The target is a Streptomyces protein annotated as "polyketide cyclase / dehydrase and lipid transport", possibly a single domain of it.

Target sequence: MANHAISQHIAALAGIPKQSTAAPVLPLPAVKPGHRLVPATVGLPGSVQTIWIECADWCVTDHTQSVGFVEDINHEGEHRKMSLSPSHGDRVPVEVYLSQWPSSAEDKGQPTLAVDLDYEVATYGRTAALALADQLVAFAADVRRLAQTLPDDAPARSQADEALRRVQGGAA

Starting nanobody, numbered sequentially along the chain: DVQLVESGGGLVQPGGSLRLSCAASESKLRKYVMAWYRQGPGEQRELVAVITRLGKTIYADSVKGRFTISRDNAKNMVYLLMSNLRPEDTAVYYCNRYYEEPWGQGTQVTVSS

Folding the sequences together gives this model.
């Protein structure tokens, strides 16, 4: 027996009109500047539909790659990446990108800057993102100051061992 | 290829509680709508609970008020807390991305006196 309760709830959420994958036949004057219509895959109990959504030009998400709900649609820009590469331990990826969740009450559905530390993602509105940038510049100066207090890196062990033996023997 | 591993099932008396866990390797579950399904003896697999990417939860009427789906994106985990269990909740429980395949092995929940 199908699960009627979840099916009914999903159907109530699925006021999504059916759409062909073909290009729209009517003019679309309501598409915002810097946006385009793209297909997206959305789910209903027992079915999957393709609808057309408004997608910002900076978005690189393929909205057809996974099944979701209309309110779960999100947009992501190109990820800017660096990896923190410690002398010991694993590399830690750090990524930033534009992110938008149009149906989220958080940030009123506006674009934000996402800072992605692998399994944790934090989002920043414009003012907070610019403050973060300022903080990162100041922090980088601190890191440089601290790094400059460190001793020189040790030479390769075989060369370092030989050099030490020569100094101990030669200094005599 | 997402591999999902369900755990936490077992034998419990009516009225008891269990928490099922869903873990993934190589995939960030925060990207997906996640769901728990179950299949009882001789029955078709049915949807039990859904958690959206934004954290909204949806439940089958038969479990509403007794089961709670949750996610911990930092730990890359999805959970199903089952309370006030009944014999009709006896099933193999599966975690998956909403309407995706393939299915894992599931975890057996048996409610019996």
């Amino acid at each position: 027996m199908a699960n009627h309760a979840i099916s009914q709830h999903i159907a109530a959420l699925a006021g999504i009109p059916k759409q062909s994958t073909a290009a729209p036949v009517l003019p679309l004057p309501a598409v915002k500047p810097g946006h385009r219509l793209v297909p997206a895959t959305v789910g209903l109990p027992g079915s999957v539909q393709t609808i057309w959504i408004e997608c910002a030009d900076w978005c690189v998400t393929d909205h057809t790659q996974s099944v979701g709900f209309v309110e779960d649609i999100n947009h992501e820009g190109e990820h800017r990446k660096m990896s923190l590469s410690p002398s010991h331990g694993d590399r830690v990826p750090v990524e930033v990108y534009l992110s938008q969740w149009p149906s989220s009450a958080e940030d009123k559905g506006q674009p934000t800057l996402a800072v992605d530390l692998d399994y944790e993602v934090a989002t920043y509105g414009r003012t907070a993102a610019l403050a973060l940038a300022d903080q990162l510049v100041a922090f980088a100066a601190d890191v440089r100051r601290l790094a400059q207090t460190l001793p020189d890196d040790a030479p390769a062990r075989s060369q370092a061992d030989e050099a030490l033996r020569r100094v101990q023997g030669g200094a005599a | 290829d997402v591999q999902l591993v369900e755990s936490g099932g077992g034998l419990v008396q009516p009225g008891g509680s269990l928490r099922l866990s869903c873990a993934a390797s190589e995939s960030k579950l925060r990207k997906y709508v996640m769901a728990w399904y179950r299949q009882g003896p001789g029955e078709q697999r049915e949807l039990v609970a859904v958690i959206t990417r934004l954290g909204k939860t949806i439940y089958a009427d038969s479990v509403k008020g007794r089961f709670t789906i949750s996610r911990d994106n930092a730990k890359n985990m999805v959970y199903l807390l089952m309370s006030n269990l009944r014999p009709e909740d006896t099933a193999v429980y599966y975690c998956n991305r909403y309407y995706e395949e393939p299915w894992g092995q599931g975890t057996q929940v048996t409610v019996s006196s």

Every structure and binding outcome here comes from a computer prediction, and none has been measured.

Q: What happens to predicted binding in the R30V mutant?

A: It likely goes down, so the starting design remains the incumbent, the best so far. The binder's R30, in CDR1, forms a salt bridge with target D116, hydrogen-bonds to the D118 backbone and lies against V121. Valine is short and uncharged, and the mutant has no reliable pose. Giving up arginine's reach and polar bonds is the probable cost here.

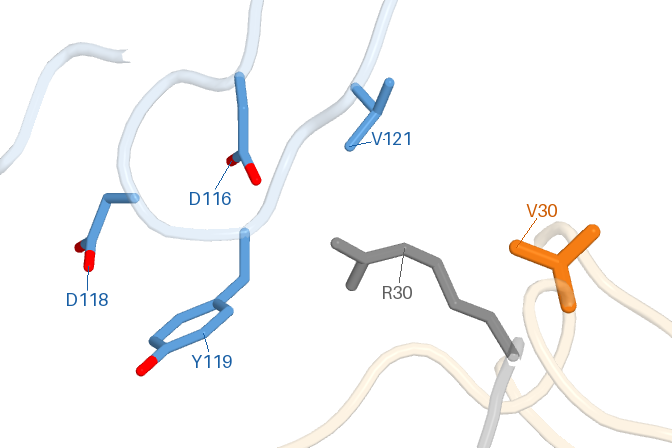
R30V near target D116, D118 and V121, with the old side chain gray, the new one orange and target residues blue. These views use one predicted model apiece and draw its polar contacts as dashes; the text goes by what most predictions agree on, which may be fewer bonds.

Q: How does the R30I, L54M, K56G mutant stack up against the incumbent on predicted binding?

A: It falls behind. Besides removing R30's charge, it alters CDR2, where L54 makes a backbone hydrogen bond to target D72 and rests against W101 and S104, and K56 grazes target E71. The model cannot place the mutant with confidence, and the loss cannot be pinned on any one substitution.

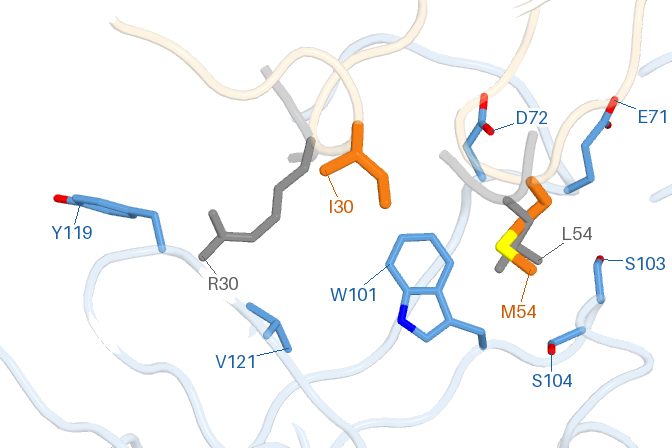
L54M and R30I with target D72, W101, S104 and V121.

Q: Would swapping the incumbent for the V33A, L54F, I58Y mutant improve our hit?

A: No, it is a predicted setback. V33 in CDR1 and I58 in CDR2 both lie against target F69. The mutant shrinks the first, enlarges the second and puts a rigid ring at position 54, which faces target W101. No dependable pose emerges to show which change matters.

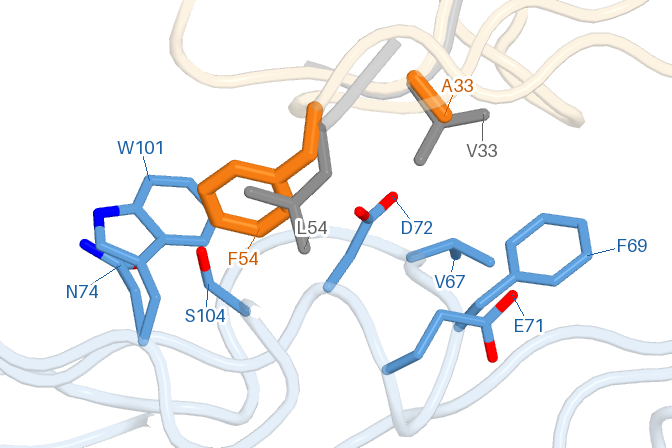
L54F and V33A near target F69, D72 and W101, with the mutant laid onto the earlier design's pose.

Q: Does the T52G mutant retain, exceed or fall short of the incumbent's predicted binding?

A: It exceeds it and becomes the incumbent. T52 in CDR2 only brushes target D72, and glycine makes only slight contact with D72 and F69. The larger changes are elsewhere: the binder's K56 now rests on F69, while Y98 in CDR3 leaves F69 for target L44 and P45. Removing a side chain may give the loop room or flexibility to seat its neighbors better.

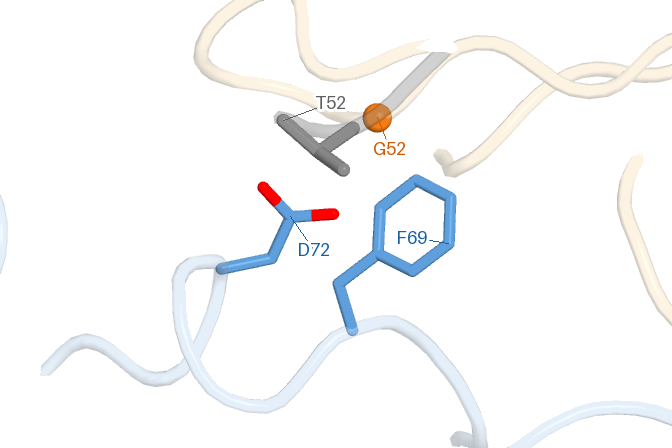
T52G beside target F69 and D72.

Q: What is the predicted consequence of G52Y for target engagement?

A: Probably much weaker engagement. Glycine sits close to target F69 and D72, and with tyrosine there the model finds no convincing pose. Taken with the gain from removing threonine, this suggests that position 52 has little room for a side chain.

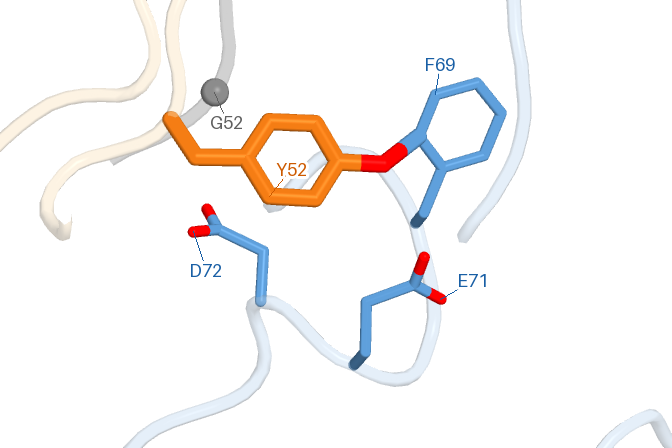
G52Y with target F69, E71 and D72.

Q: Is the R30E, V33F, Y99I mutant expected to stick better to the target?

A: No, predicted binding gets worse. F33 settles against target G68 and F69, where valine had only faint contacts. But E30 brings a negative charge to a position that paired with target D116, and it makes no lasting contact. In CDR3, I99 gives up tyrosine's packing against target P45 and V67. These losses may together outweigh the new packing.

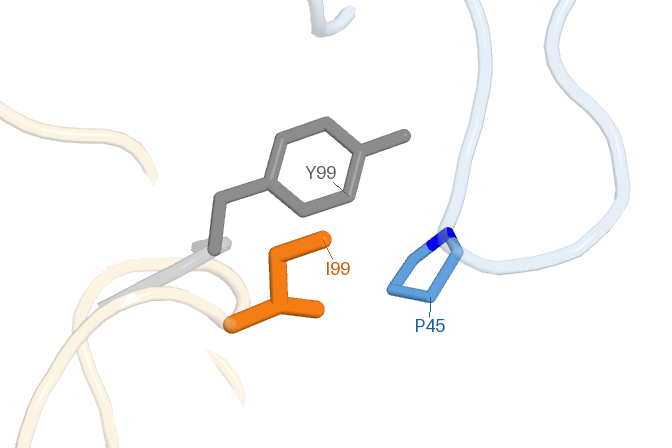
Y99I near target P45, with the old binder laid onto the new pose.

Q: What happens to predicted binding in the R30Y, I51M, Y98I mutant?

A: It likely stays put, and the incumbent stands. I98 covers target L44 and P45 as tyrosine did, so this nonpolar patch seems not to need a ring. M51 in CDR2, like isoleucine before it, only skims target F69. Y30 loses the salt bridge to target D116 and just grazes V121. That bridge is evidently dispensable in some combinations, though the contacts do not show what compensates.

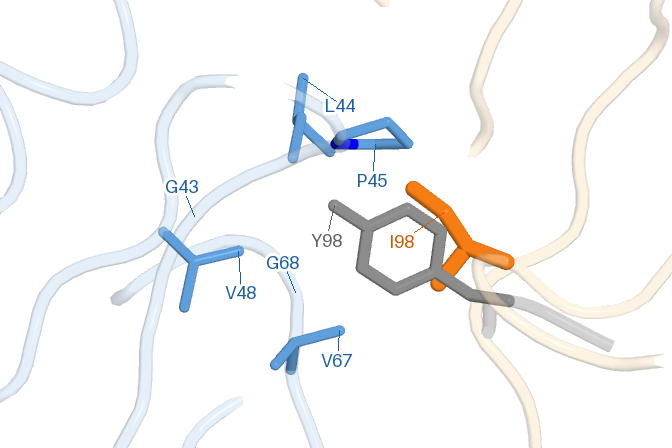
Y98I with target L44, P45 and V67.

Q: How does the K28N, K56A, Y98L mutant compare with the incumbent on predicted binding?

A: It comes in behind, with a shifted pose. K28 in CDR1 formed salt bridges with target D116 and D118 and lay against D118 and Y119, whereas asparagine offers only a hydrogen bond to the Y119 backbone. A56 still meets target F69 but loses lysine's salt bridge with E71. L98 keeps target L44 without P45, and the binder's R30 slips off V121. Removing positive charges from an acidic surface is a plausible cause, though neither lysine is tested alone.

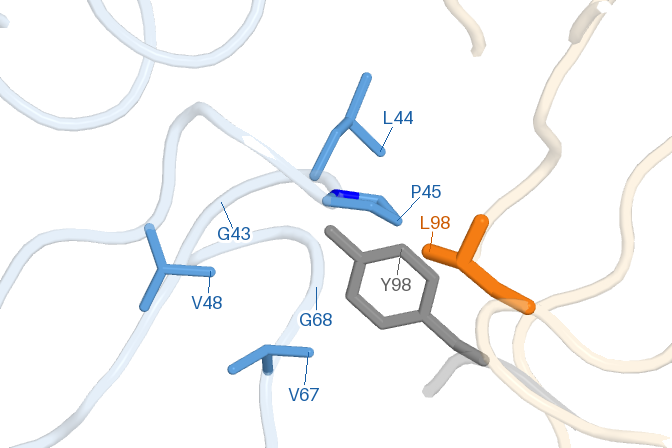
Y98L with target L44, P45 and V67.

Q: Would the L54Y mutant be an improvement on the incumbent?

A: No, it is a large predicted setback. L54 fits against target W101 and S103 while its backbone bonds to D72, and the tyrosine mutant has no trustworthy pose. Since this substitution comes alone, it points to a site too tight for a bulky ring, consistent with the earlier mutant carrying L54F.

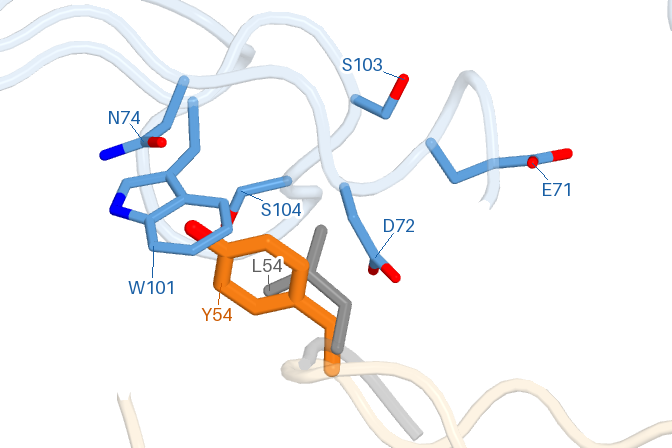
L54Y near target D72, W101 and S103, with the mutant laid onto the earlier design's pose.

Q: Does the R30L, L54K, Y99F mutant match, exceed or fall short of the incumbent's predicted binding?

A: It falls far short. It removes the charge that paired with target D116, puts a long, charged side chain at the position facing W101, and takes the hydroxyl off the ring that lay against P45 and V67. The model settles on no clear pose, so the effects cannot be separated.

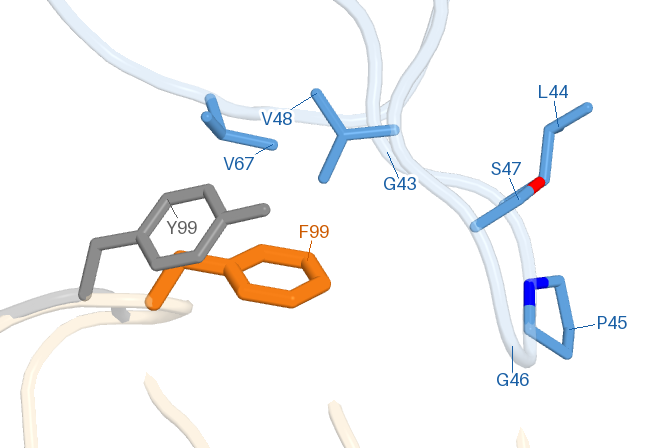
Y99F with target L44, P45 and V67.

Q: What do R53I, Y98S and Y99I together predict for target engagement?

A: Probably no change, so the incumbent stays. In CDR2, I53 loses arginine's hydrogen bond to target N74 but keeps the backbone bond to D72 and the packing against D72 and W101. Position 53 therefore seems not to need a charge. S98 and I99 both lose steady contact with the target, while the binder's V33 gains packing against target G68. The contacts do not explain why the CDR3 losses cost so little.

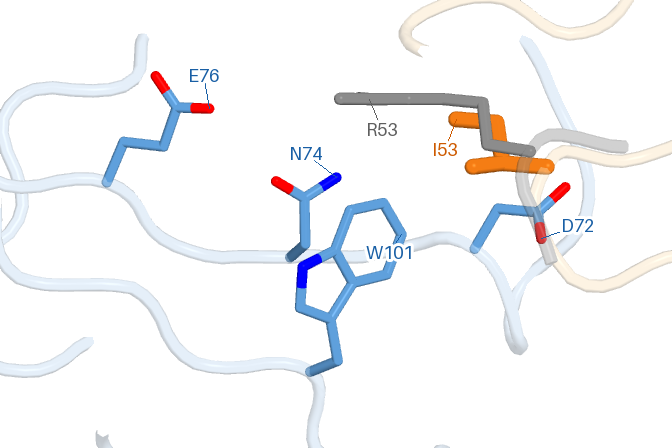
R53I with target D72, N74 and W101.

Q: Do G55R, I58Y and Y98I together make the binder stick better in the model?

A: Yes, predicted binding improves, and all three substitutions pass into the new incumbent. Y58 reaches target L44 as well as F69, where isoleucine met only F69. I98 holds on to L44 and P45, and position 55 in CDR2 has no lasting contact before or after. The binder's V33 also gains contact with target D72, and Y99 with L44. Broader coverage of the nonpolar patch may be what helps, but no substitution can take the credit alone.

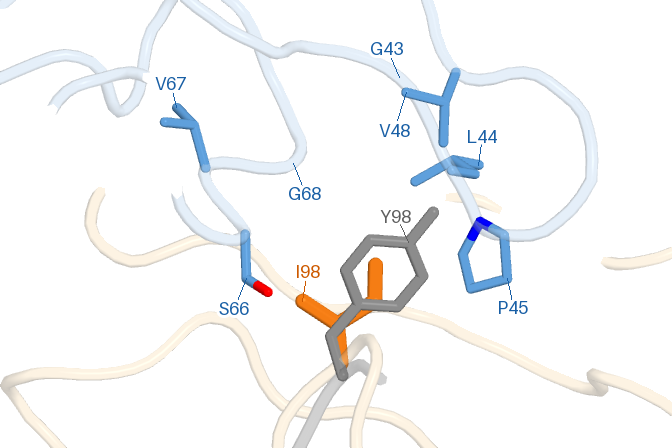
Y98I among target L44, P45, V48 and V67.

Q: What happens to predicted binding in the L54T mutant?

A: It likely goes down. Threonine keeps the backbone bond to target D72 and the contact with W101, and it adds a further hydrogen bond to D72. Being shorter than leucine, it no longer reaches target S103 and S104. In this background, the new bond apparently does not repay the lost packing.

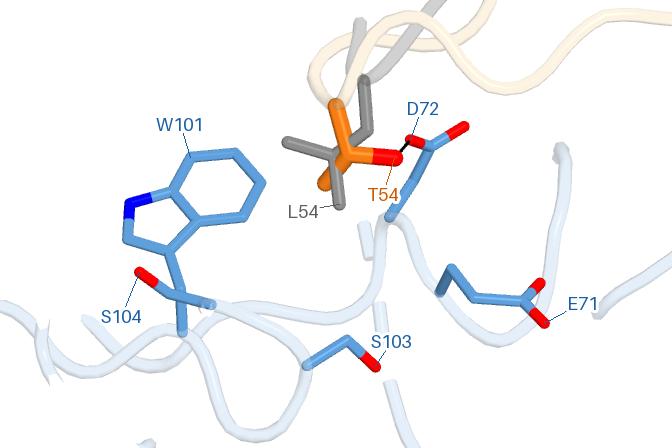
L54T with target D72, W101, S103 and S104.

Q: How does the R30K, I98A, Y99D mutant stack up against the incumbent on predicted binding?

A: It is roughly level and is not carried forward. K30 keeps the positive charge but loses the bridge to target D116, and hardly reaches V121. A98 retains only target P45. D99 lies against target V67, giving up tyrosine's hydrogen bond to the G43 backbone and its packing against L44, P45 and V48. The pose shifts and the binder's K28 gains contact with target Y119, which may offset some of the losses.

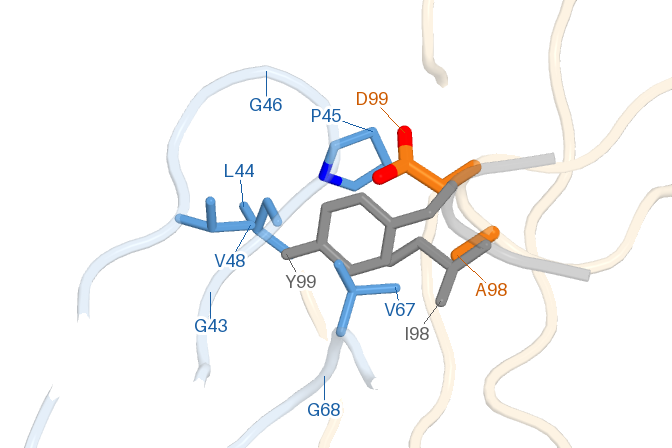
Y99D and I98A with target G43, L44, P45, V48 and V67.

Q: Would swapping the incumbent for the I98K mutant improve our hit?

A: No, it is predicted to be a lateral change, and isoleucine stays. Lysine trades the packing against target L44 and P45 for a hydrogen bond to the Q65 backbone. Position 98 appears tolerant, with a polar contact able to stand in for nonpolar ones.

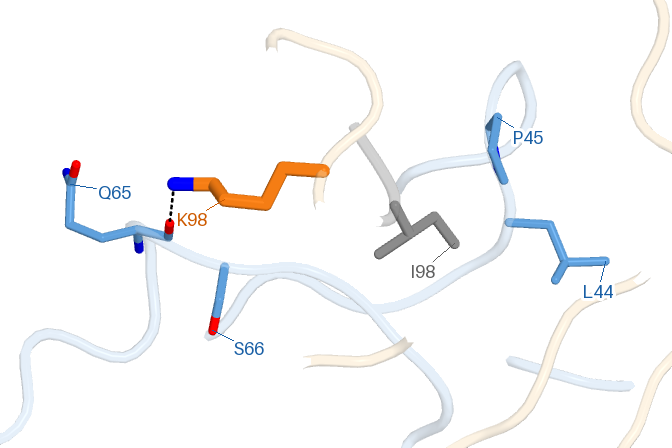
I98K with target L44, P45 and Q65.

Q: Does the R53L, L54T, Y99G mutant retain, exceed or fall short of the incumbent's predicted binding?

A: It exceeds it and becomes the incumbent, with all three substitutions. L53 drops the hydrogen bond to target N74 but keeps its backbone bond to D72 and its packing against D72 and W101. T54 again adds a bond to D72 and loses S103 and S104. G99 gives up all of tyrosine's steady contacts. Because L54T alone was a predicted loss, the gain presumably depends on one or both of its companions, though the contacts do not reveal how.

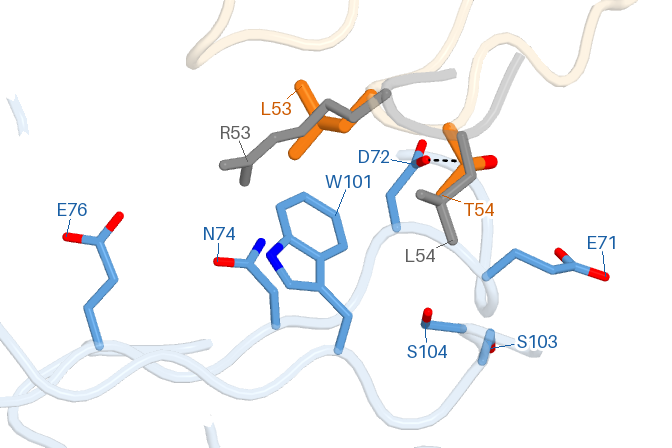
L54T and R53L with target D72, N74, W101 and S104.

Q: What is the predicted consequence of R30F, L53Y and K56Y for target engagement?

A: Probably much weaker engagement. F30 keeps none of arginine's contacts with target D116, D118 and V121. Y56 still lies against target F69 and E71 but cannot form the salt bridge. Y53 keeps W101 and the backbone bond to D72 but no longer packs against D72, and the binder's T54 comes away from W101. A new hydrogen bond from the binder's S27 to the target Y119 backbone does not make up for this. Lost charge pairs and crowding in CDR2 may both contribute.

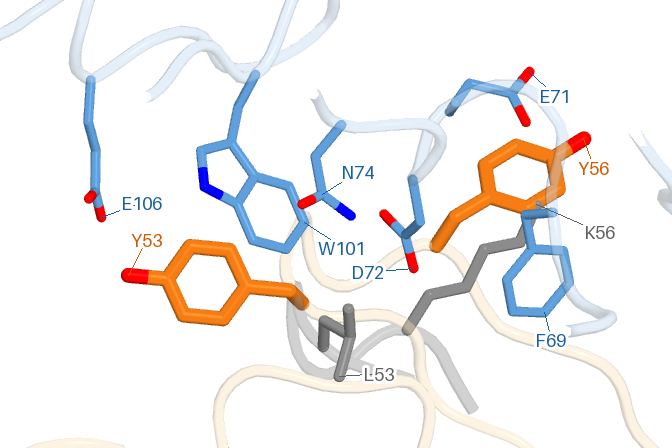
L53Y and K56Y with target F69, E71, D72 and W101.

Q: Which design comes out best overall?

A: The one carrying T52G, R53L, L54T, G55R, I58Y, Y98I and Y99G. It is predicted to bind far better than the starting nanobody, with moderate confidence in the modelled interface.

Final sequence: DVQLVESGGGLVQPGGSLRLSCAASESKLRKYVMAWYRQGPGEQRELVAVIGLTRKTYYADSVKGRFTISRDNAKNMVYLLMSNLRPEDTAVYYCNRIGEEPWGQGTQVTVSS

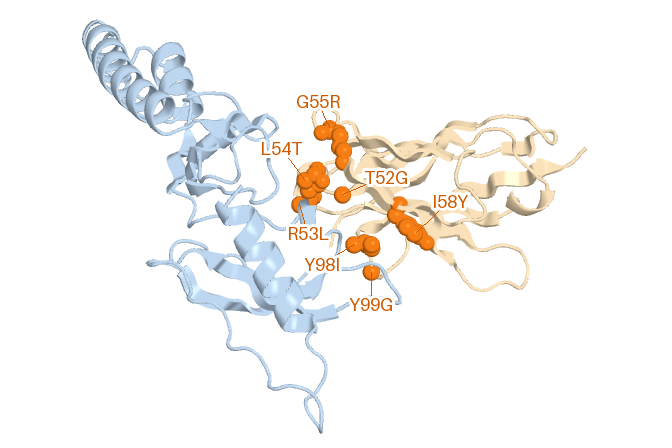
The whole final complex, with the target pale blue, the binder pale orange and side chains that differ from the start as orange spheres.

Q: What does this target want from a binder?

A: The predictions favor positive side chains facing its acidic residues: binder K28 at target D118, R30 at D116 and K56 at E71. R30 can be replaced without predicted loss in some combinations, but no mutant lacking it comes out ahead.

In CDR2, they favor glycine at 52 and backbone hydrogen bonds from 53 and 54 to target D72, with modest side chains against W101. Leucine suits 53, while threonine at 54 comes out ahead only alongside R53L and Y99G.

The nonpolar surface around target L44, P45, V67, G68 and F69 is covered by the binder's V33, V50, Y58 and I98. Position 98 accepts varied side chains, and 55 and 99 need not contact the target at all.

The predictions argue against bulky rings at 52 and 54 and, less firmly, against a ring at 53, a negative charge at 30, or removing several of the positive charges at once.